How can a nanobody grip a surface where greasy side chains lie beside charges of both signs? The Xcc1710-like domain-containing protein from Pseudomonadota poses this problem, with a hydrophobic helix and strand bordered by loops bearing aspartates and an arginine.

Target sequence: MSPRMDNEPTTNMIREFSRSRVMIGSRSFDTSFIVTPDTVISPWLRKNRQTLSSSDLLPLLALDVDILLVGTGPTQEIPNPSVYRAFVDQGISIEFMDSVAACRTYNILAGEQRRVGAGITLPVE

Starting nanobody: QLQLVESGGGLVQAGGSMRLSCAASRNVNLDPVGWHRQAPGKQRELVAKIARDRTSYADSVKGRFTISRDNTKNTVYLQMNSLKVEDTAVYYCAAIDKSEDKFYWGQGTQVTVSS

In silico complex, binder last:
């Protein structure tokens, strides 16, 4: 194990995730959230939303990222293309996947210092 | 509570110019900041965004609109040139306050472009 010795700022990484709880650094989240390497926003969505709309995705459009991952809960739910067309028009890569996959892919890309963000719905599993 | 206040909207002739302002109610560093718009019967869309020194624009406004900020005034601007009737919408600013981990919307300002 090679701890960081440069005293650099901590990049937001998703450390733990369970059915109803996600850890980012030392912070715990029990609602949907948005994460980038330097920003965490919670809550993202109101409870009980099953299908993502264009208005639900608007906070993600505000992020300073090239790649967006959307975790849609325990299973992948891809909305109609009209829901995310604005991201394509802005040249932002957006991908919908289950929340476990989104958390893991986010960590990989953030660890590679990519300009990535994720909107994650709960439950994760 | 932080408030974002848009100003500068109104009526303008097609081909004209207009400058919108978005000011924060207190001294806070907001980043990113974006301008969105919503035309009647349409979905709200991102028009322009500024993050640190990076800017981006929707294809429909690229080359005509310019987003900028003045950190000494806590204000973000949207300069709109060569306006078209299709630019008619309520324009909203949106911003992230990273110190609070919160996303804020303004109340909106109407822009009407007449032919």
């Amino acid at each position: 194990m090679s701890p960081r010795m440069d005293n650099e700022p901590t990049t937001n990484m998703i450390r733990e995730f369970s059915r109803s709880r996600v850890m980012i650094g030392s912070r715990s989240f029990d609602t949907s959230f948005i994460v980038t390497p330097d920003t965490v926003i919670s809550p993202w969505l109101r409870k009980n939303r099953q299908t993502l709309s264009s208005s639900d995705l608007l906070p993600l459009l505000a992020l300073d990222v090239d790649i967006l991952l959307v975790g849609t809960g325990p299973t992948q739910e891809i909305p109609n293309p009209s829901v995310y067309r604005a991201f394509v028009d802005q040249g932002i890569s957006i991908e919908f996947m289950d929340s476990v996959a989104a958390c893991r892919t986010y960590n990989i890309l953030a660890g590679e210092q990519r300009r990535v963000g994720a909107g994650i719905t709960l439950p994760v599993e | 509570q932080l408030q974002l206040v848009e100003s500068g909207g109104g009526l303008v002739q097609a081909g004209g110019s207009m400058r919108l302002s978005c000011a924060a109610s207190r001294n806070v560093n907001l980043d990113p900041v974006g301008w969105h718009r919503q035309a009647p019967g349409k979905q709200r869309e991102l028009v322009a965004k500024i993050a640190r020194d990076r800017t981006s624009y929707a294809d429909s406004v690229k080359g005509r609109f310019t987003i900028s900020r003045d950190n000494t005034k806590n204000t973000v601007y949207l300069q709109m040139n060569s306006l078209k009737v299709e630019d008619t919408a309520v324009y909203y600013c949106a911003a992230i306050d990273k110190s609070e981990d919160k996303f804020y919307w303004g109340q909106g300002t109407q822009v009407t472009v007449s032919s």

Every structure and every shift in binding here comes from computation, not experiment. Each round tests replacements in the template, the best nanobody so far. Numbering is sequential along each chain and follows no antibody scheme, and residues are the binder's unless assigned to the target.

## Round 1

What follows from P to M at position 32, K to I at 49 and S to Y at 56? In CDR1, P32 rests on target L63. In CDR2, K49 hydrogen-bonds to the backbone of target L61 and L63, while S56 grazes target Q90.

Prediction: The effect is strongly negative, and no reliable pose emerges. Isoleucine cannot make lysine's hydrogen bonds, which may contribute, but no single replacement can be blamed.

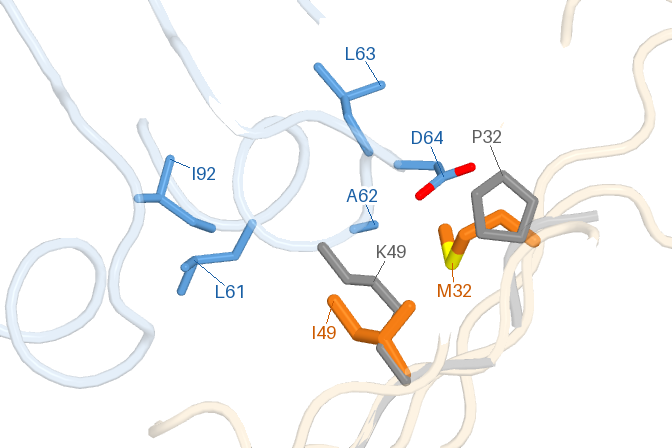
K to I at 49 and P to M at 32, overlaid on the template's pose, with old side chains gray, new ones orange and target residues, including L61 and L63, blue. In every panel, a dashed line is a polar contact in that particular model; some don't hold up in repeat predictions, and the text doesn't count them.

## Round 2

What does A to S at position 51 do? This CDR2 alanine lies against target D64.

Prediction: Serine is expected to boost binding, and it enters the template. Its hydroxyl adds a hydrogen bond to target D64, probably suiting the carboxylate better than a methyl group does. Nearby, D53 gains a salt bridge to target R115.

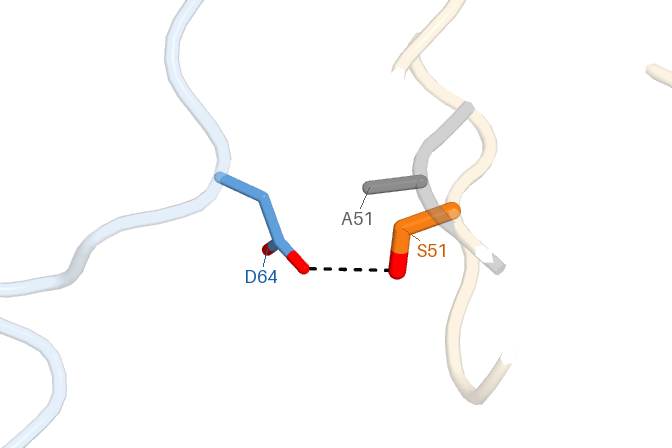
A to S at 51, beside target D64.

## Round 3

How does R to Y at position 54 fare? This CDR2 arginine forms salt bridges with target D64 and D66 and lies against target R115 despite their like charges.

Prediction: By the model, the variant is far less likely to bind. Tyrosine only brushes target D64 and R115, and binder D53 loses its salt bridge. A neutral ring seems a poor partner for two carboxylates.

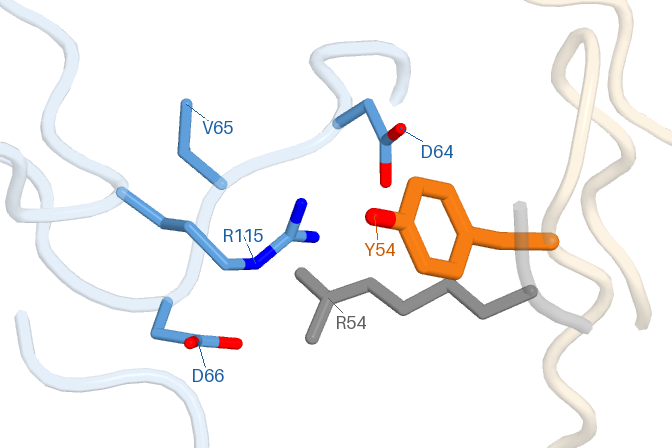
R to Y at 54, with target D64, D66 and R115.

## Round 4

What comes of D to P at position 101? This CDR3 aspartate pairs with target R27, touches target T39 and hydrogen-bonds to the backbone of target V40.

Prediction: Modelled binding is about the same, so the template stands. Proline rests on target T39 and I41, while F103 gains contact with target I34 and I41. Nonpolar packing may offset the lost polar bonds.

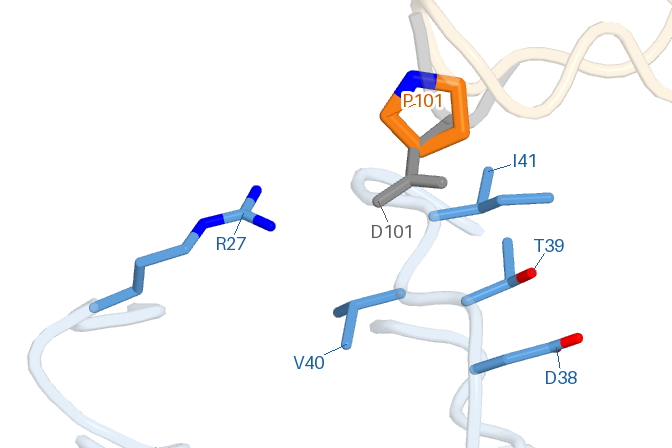
D to P at 101, with target R27, T39, V40 and I41.

## Round 5

What about R to D at position 54, where arginine bridges target D64 and D66 next to target R115?

Prediction: The computed effect is large and negative. Aspartate finds no lasting contact, even with target R115, and is probably repelled by the two target acids.

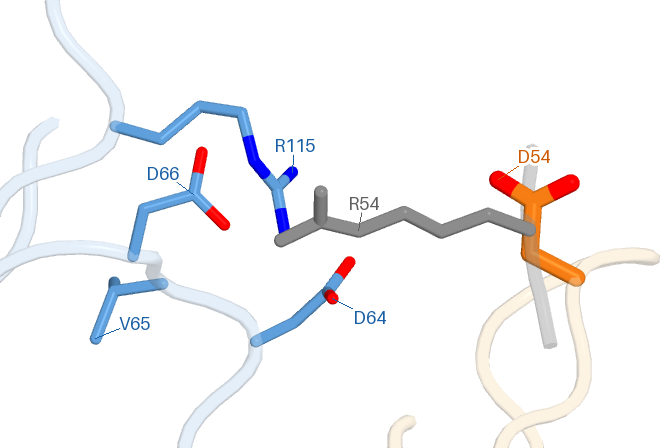
R to D at 54, near target D64, D66 and R115.

## Round 6

How does R to K at position 54 affect the pairing with target D64 and D66?

Prediction: Lysine is predicted to diminish binding sharply. Both salt bridges vanish, while its charge remains close to target R115. Positive charge alone appears insufficient: arginine's broad guanidinium can probably span two acids where lysine's single amine cannot.

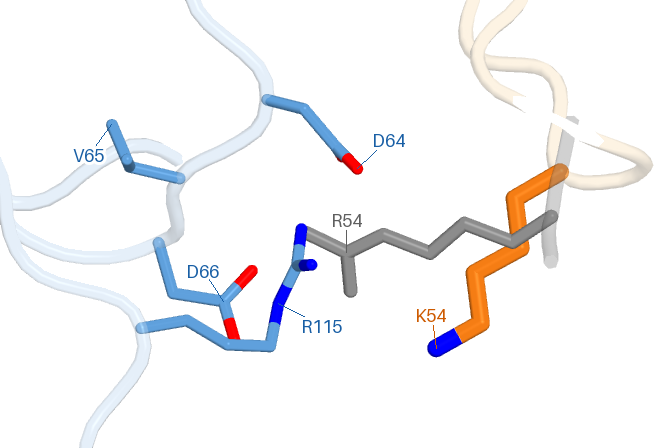
R to K at 54, near target D64, D66 and R115.

## Round 7

What happens with S to D at position 51, R to S at 54 and D to L at 101? S51 and R54 both engage target D64, R54 also reaches target D66, and D101 pairs with target R27.

Prediction: Binding becomes far less likely in the model, which cannot place the nanobody with confidence. Removing arginine while adding an acid beside target D64 is a plausible cause, though the effects are entangled.

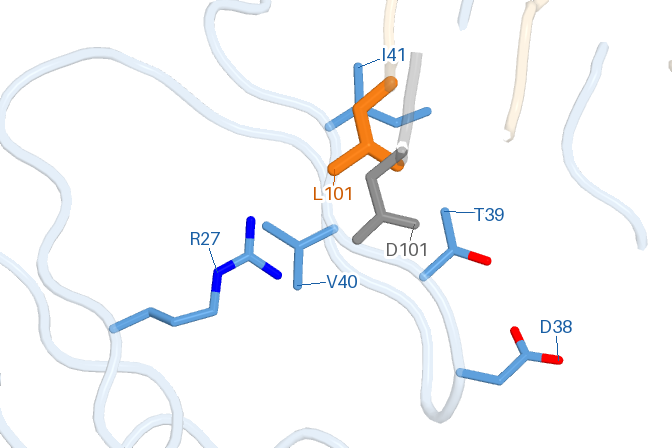
D to L at 101, with target R27, T39 and V40.

## Round 8

What does A to N at position 58 bring? This CDR2 alanine just reaches target Q90.

Prediction: The computed effect is neutral, and alanine stays. Asparagine likewise only skims target Q90, and L46 loses its backbone hydrogen bond to that residue. The position seems too peripheral to matter much.

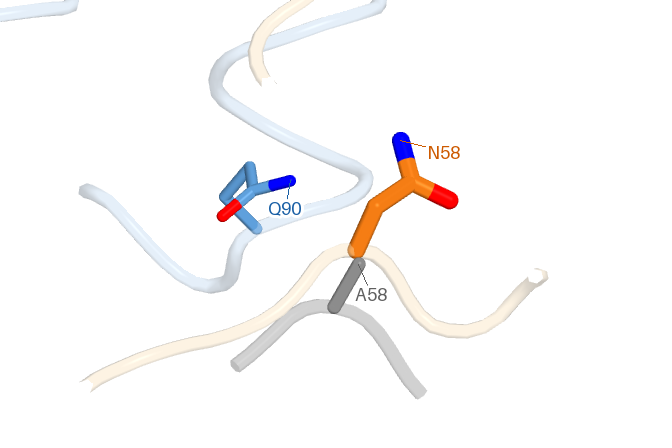
A to N at 58, beside target Q90.

## Round 9

How does D to G at position 101 turn out? The aspartate has a salt bridge to target R27 and contacts with target T39 and V40.

Prediction: Glycine is predicted to boost binding and is carried forward. It makes only glancing contact with target V40, I41 and S42, while K98 trades its hydrogen bond to target T39 for packing against target D38 and T39. The contacts do not clearly explain the gain; a more flexible CDR3 may settle more comfortably.

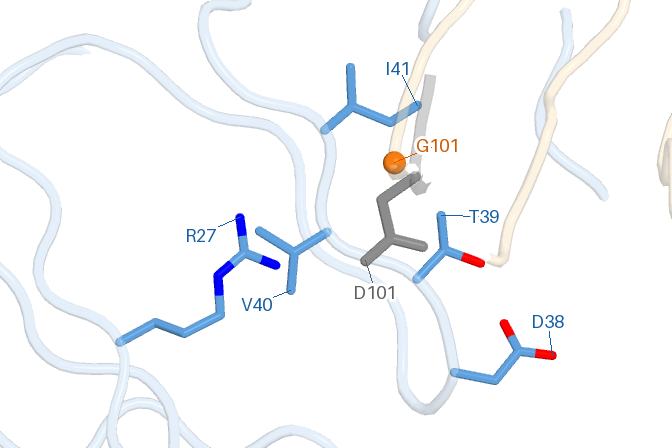
D to G at 101, with target R27 and D38 through I41.

## Round 10

What is the effect of Y to F at position 57? This CDR2 tyrosine hydrogen-bonds through its backbone to target Q90.

Prediction: Computed binding hardly changes, and the template keeps tyrosine. Phenylalanine meets target Q90 only lightly, suggesting that neither the hydroxyl nor that bond contributes much.

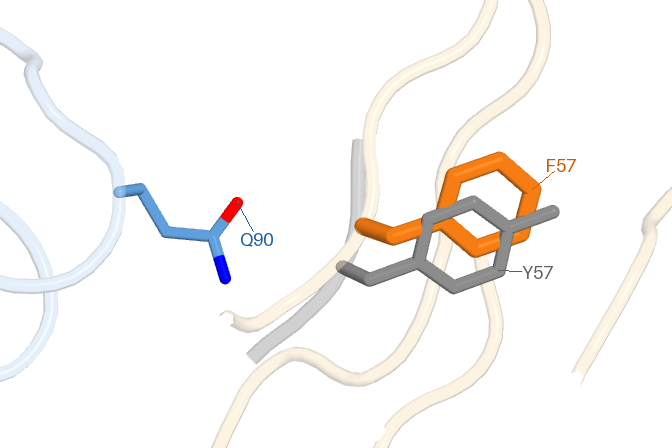
Y to F at 57, beside target Q90.

## Round 11

What results from S to M at position 56, I to W at 96 and K to H at 98? S56 now hydrogen-bonds to target Q90. In CDR3, I96 sits against target I41 and A62, and K98 pairs with target D38.

Prediction: Together they are expected to diminish binding greatly, leaving no dependable pose. Tryptophan may crowd the hydrophobic patch, and mostly neutral histidine is a weak partner for an acid, but neither is tested alone.

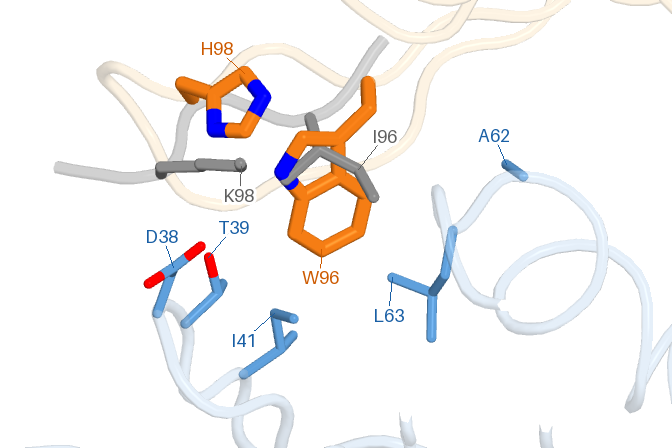
I to W at 96 and K to H at 98, with target D38, I41 and A62.

## Round 12

What does I to Y at position 96 do, where isoleucine nestles against target I41 and A62?

Prediction: The modelled effect is strongly negative, and the pose is uncertain. Both aromatic replacements tried here fit the inference that this spot has room only for a more compact hydrophobic side chain.

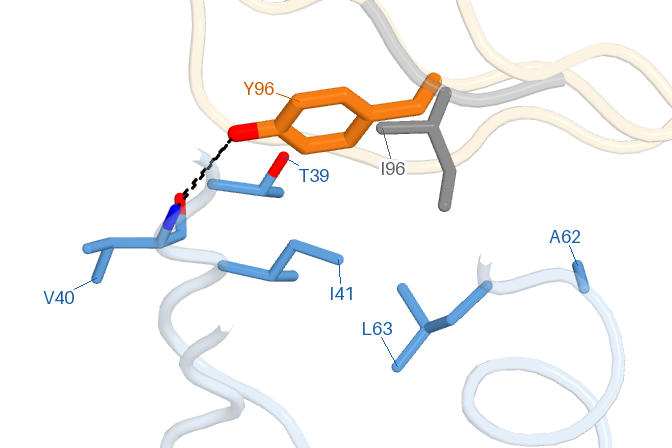
I to Y at 96, with target I41, A62 and L63.

## Round 13

How do S to H at position 51, K to Q at 98 and G to M at 101 combine? S51 hydrogen-bonds to target D64, K98 pairs with target D38, and G101 skims target V40 through S42.

Prediction: The model finds this variant less likely to bind. H51 keeps the bond to target D64, Q98 bonds to target T39, and M101 lies against target R27, F29 and V40, adding a backbone bond to target S42. Losing the salt bridge at 98 and the packing of binder P32 may outweigh these gains.

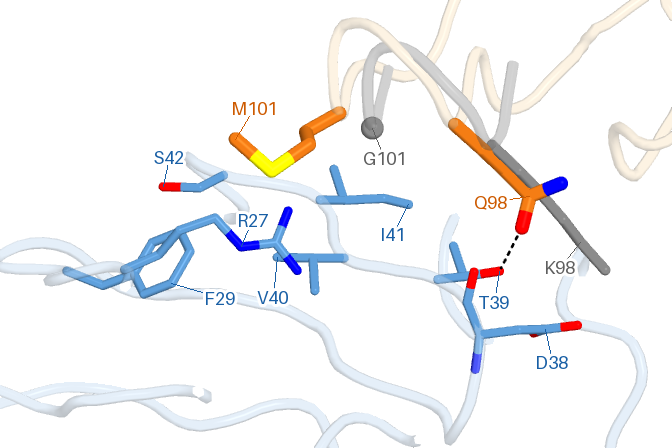
G to M at 101 and K to Q at 98, with target R27, F29, D38 and T39.

## Round 14

What follows from D to Q at position 53, S to A at 56 and S to A at 99? In CDR2, D53 pairs with target R115 but sits near the like charge of target D64, and S56 bonds to target Q90. S99 in CDR3 has no lasting contact.

Prediction: The computed effect is positive, and all three join the template. Q53 rests on target R115 without a salt bridge, A56 grazes target Q90, and A99 remains free of the target. Relief of repulsion from target D64 may help, although the credit cannot be divided.

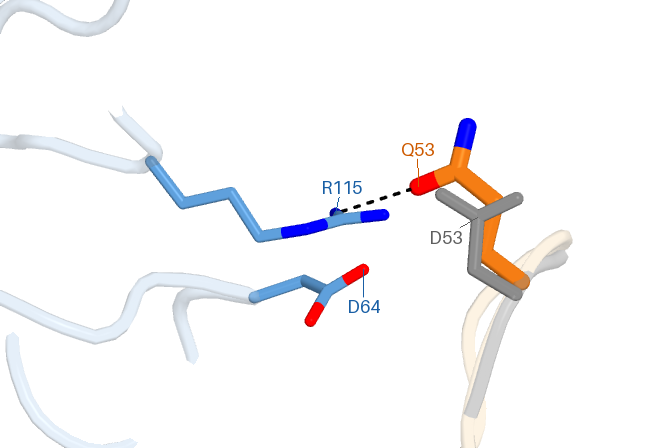
D to Q at 53, with target D64 and R115.

## Round 15

What about K to D at position 98? Lysine lies along target D38 and T39, forming a salt bridge with the former.

Prediction: This is expected to diminish binding. Aspartate hydrogen-bonds to target T39, but that apparently cannot make up for the lost charge pair and packing.

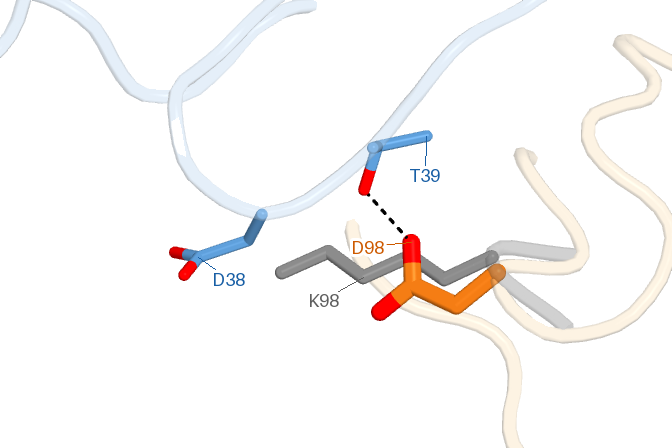
K to D at 98, with target D38 and T39.

## Round 16

What comes of R to H at position 54, K to N at 98 and G to I at 101? R54 pairs with target D64 and D66, K98 pairs with target D38, and G101 brushes the strand around target V40.

Prediction: The variant is much less likely to bind, by the model, and has no trustworthy pose. Leaving the target's acids without their positive partners is a likely reason, though isoleucine's share is unknown.

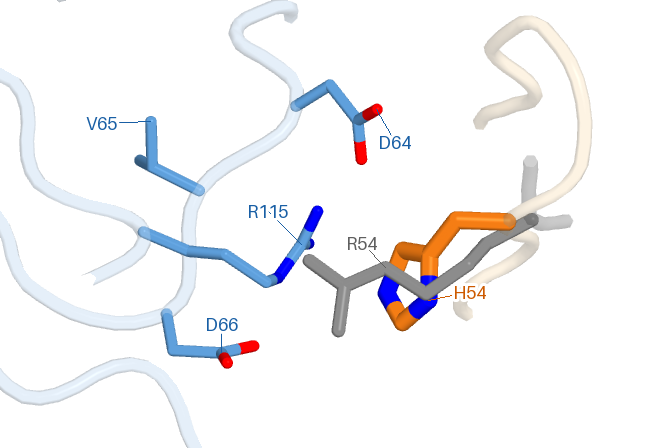
R to H at 54, with target D64, D66 and R115.

## Round 17

How do P to I at position 32, S to A at 51 and Q to D at 53 fare? P32 touches target L63, S51 bonds to target D64, and Q53 leans on target R115.

Prediction: Their modelled effect is negative. I32 contacts target A62 instead, A51 meets target D64 without a hydrogen bond, and D53 has no stable partner. The missing hydroxyl probably contributes, given round 2.

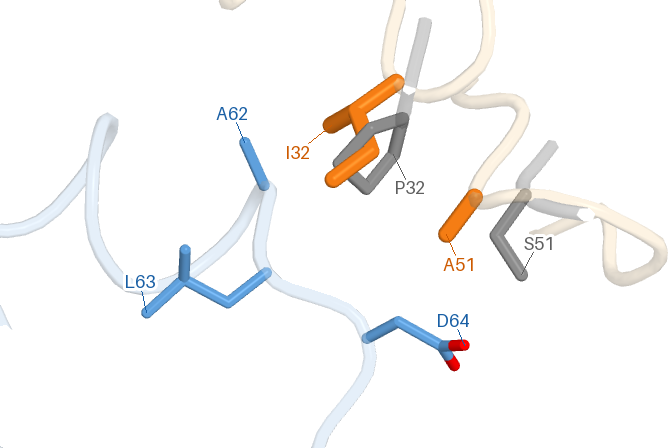
P to I at 32 and S to A at 51, with target A62, L63 and D64.

## Round 18

What happens with K to R at position 49, S to R at 51 and G to R at 101? K49 bonds to the backbone of target L61 and L63, S51 bonds to target D64, and G101 grazes target V40.

Prediction: The trio is predicted to diminish binding severely. The pose shifts, R49 and R51 pair with target D64, and R51 also reaches target D38. Both come near target R115, however, and R101 lies against target R27. These like charges, plus lost bonds to target L61 and D66, may outweigh the new salt bridges.

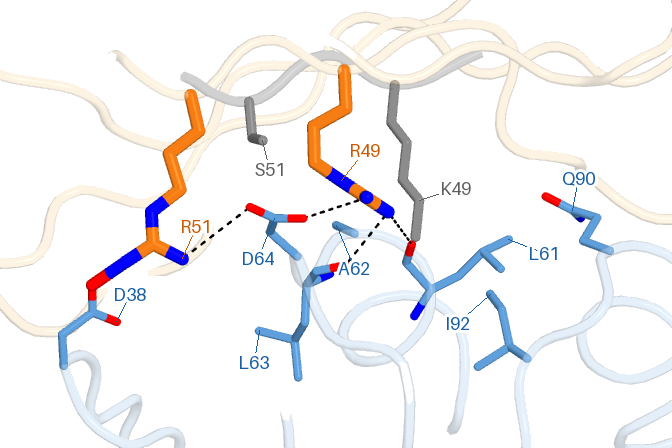
K to R at 49 and S to R at 51, with target D38, L61, L63 and D64.

## Round 19

What results from S to L at position 51, Q to E at 53 and A to S at 56? S51 bonds to target D64, Q53 rests on target R115, and A56 just reaches target Q90.

Prediction: Binding is less likely, according to the model. L51 touches target D64 without bonding, E53 finds no lasting contact, and S56 regains its bond to target Q90. R54 loses its bridge to target D66, so a weaker hold on the acidic loop is a plausible cause.

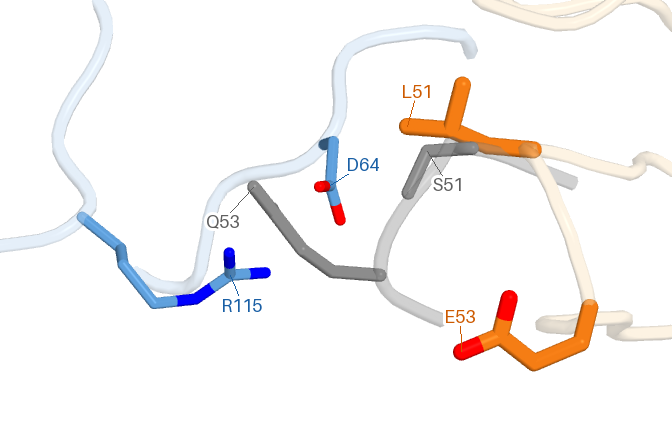
S to L at 51 and Q to E at 53, with target D64 and R115.

## What does this target want from a binder?

The best design is the template from round 14, predicted to be far more likely to bind than the start, with a confidently modelled interface. It carries A to S at position 51, D to Q at 53, S to A at 56, S to A at 99 and D to G at 101.

Final nanobody: QLQLVESGGGLVQAGGSMRLSCAASRNVNLDPVGWHRQAPGKQRELVAKISRQRTAYADSVKGRFTISRDNTKNTVYLQMNSLKVEDTAVYYCAAIDKAEGKFYWGQGTQVTVSS

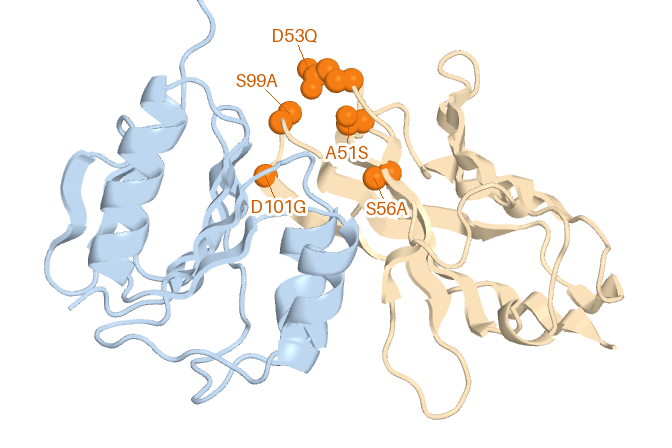
The final complex, with the target pale blue, the binder pale orange and side chains that differ from the start as orange spheres.

The predictions favor specific partners for the target's acids: arginine at 54 for target D64 and D66, a small hydrogen-bond donor at 51 for target D64, and lysine at 98 for target D38. They also favor glycine at 101 and, less certainly, a neutral residue at 53.

On the hydrophobic surface, a compact aliphatic side chain at 96 suits target I41. P32, L46, F103 and W105 cover the stretch from target L58 to L63, and K49 bonds to its backbone, although none of these five is tested alone.

The predictions argue against replacing arginine at 54, even with lysine, and against an aromatic ring at 96, an acid at 98, or several added arginines near the target's own.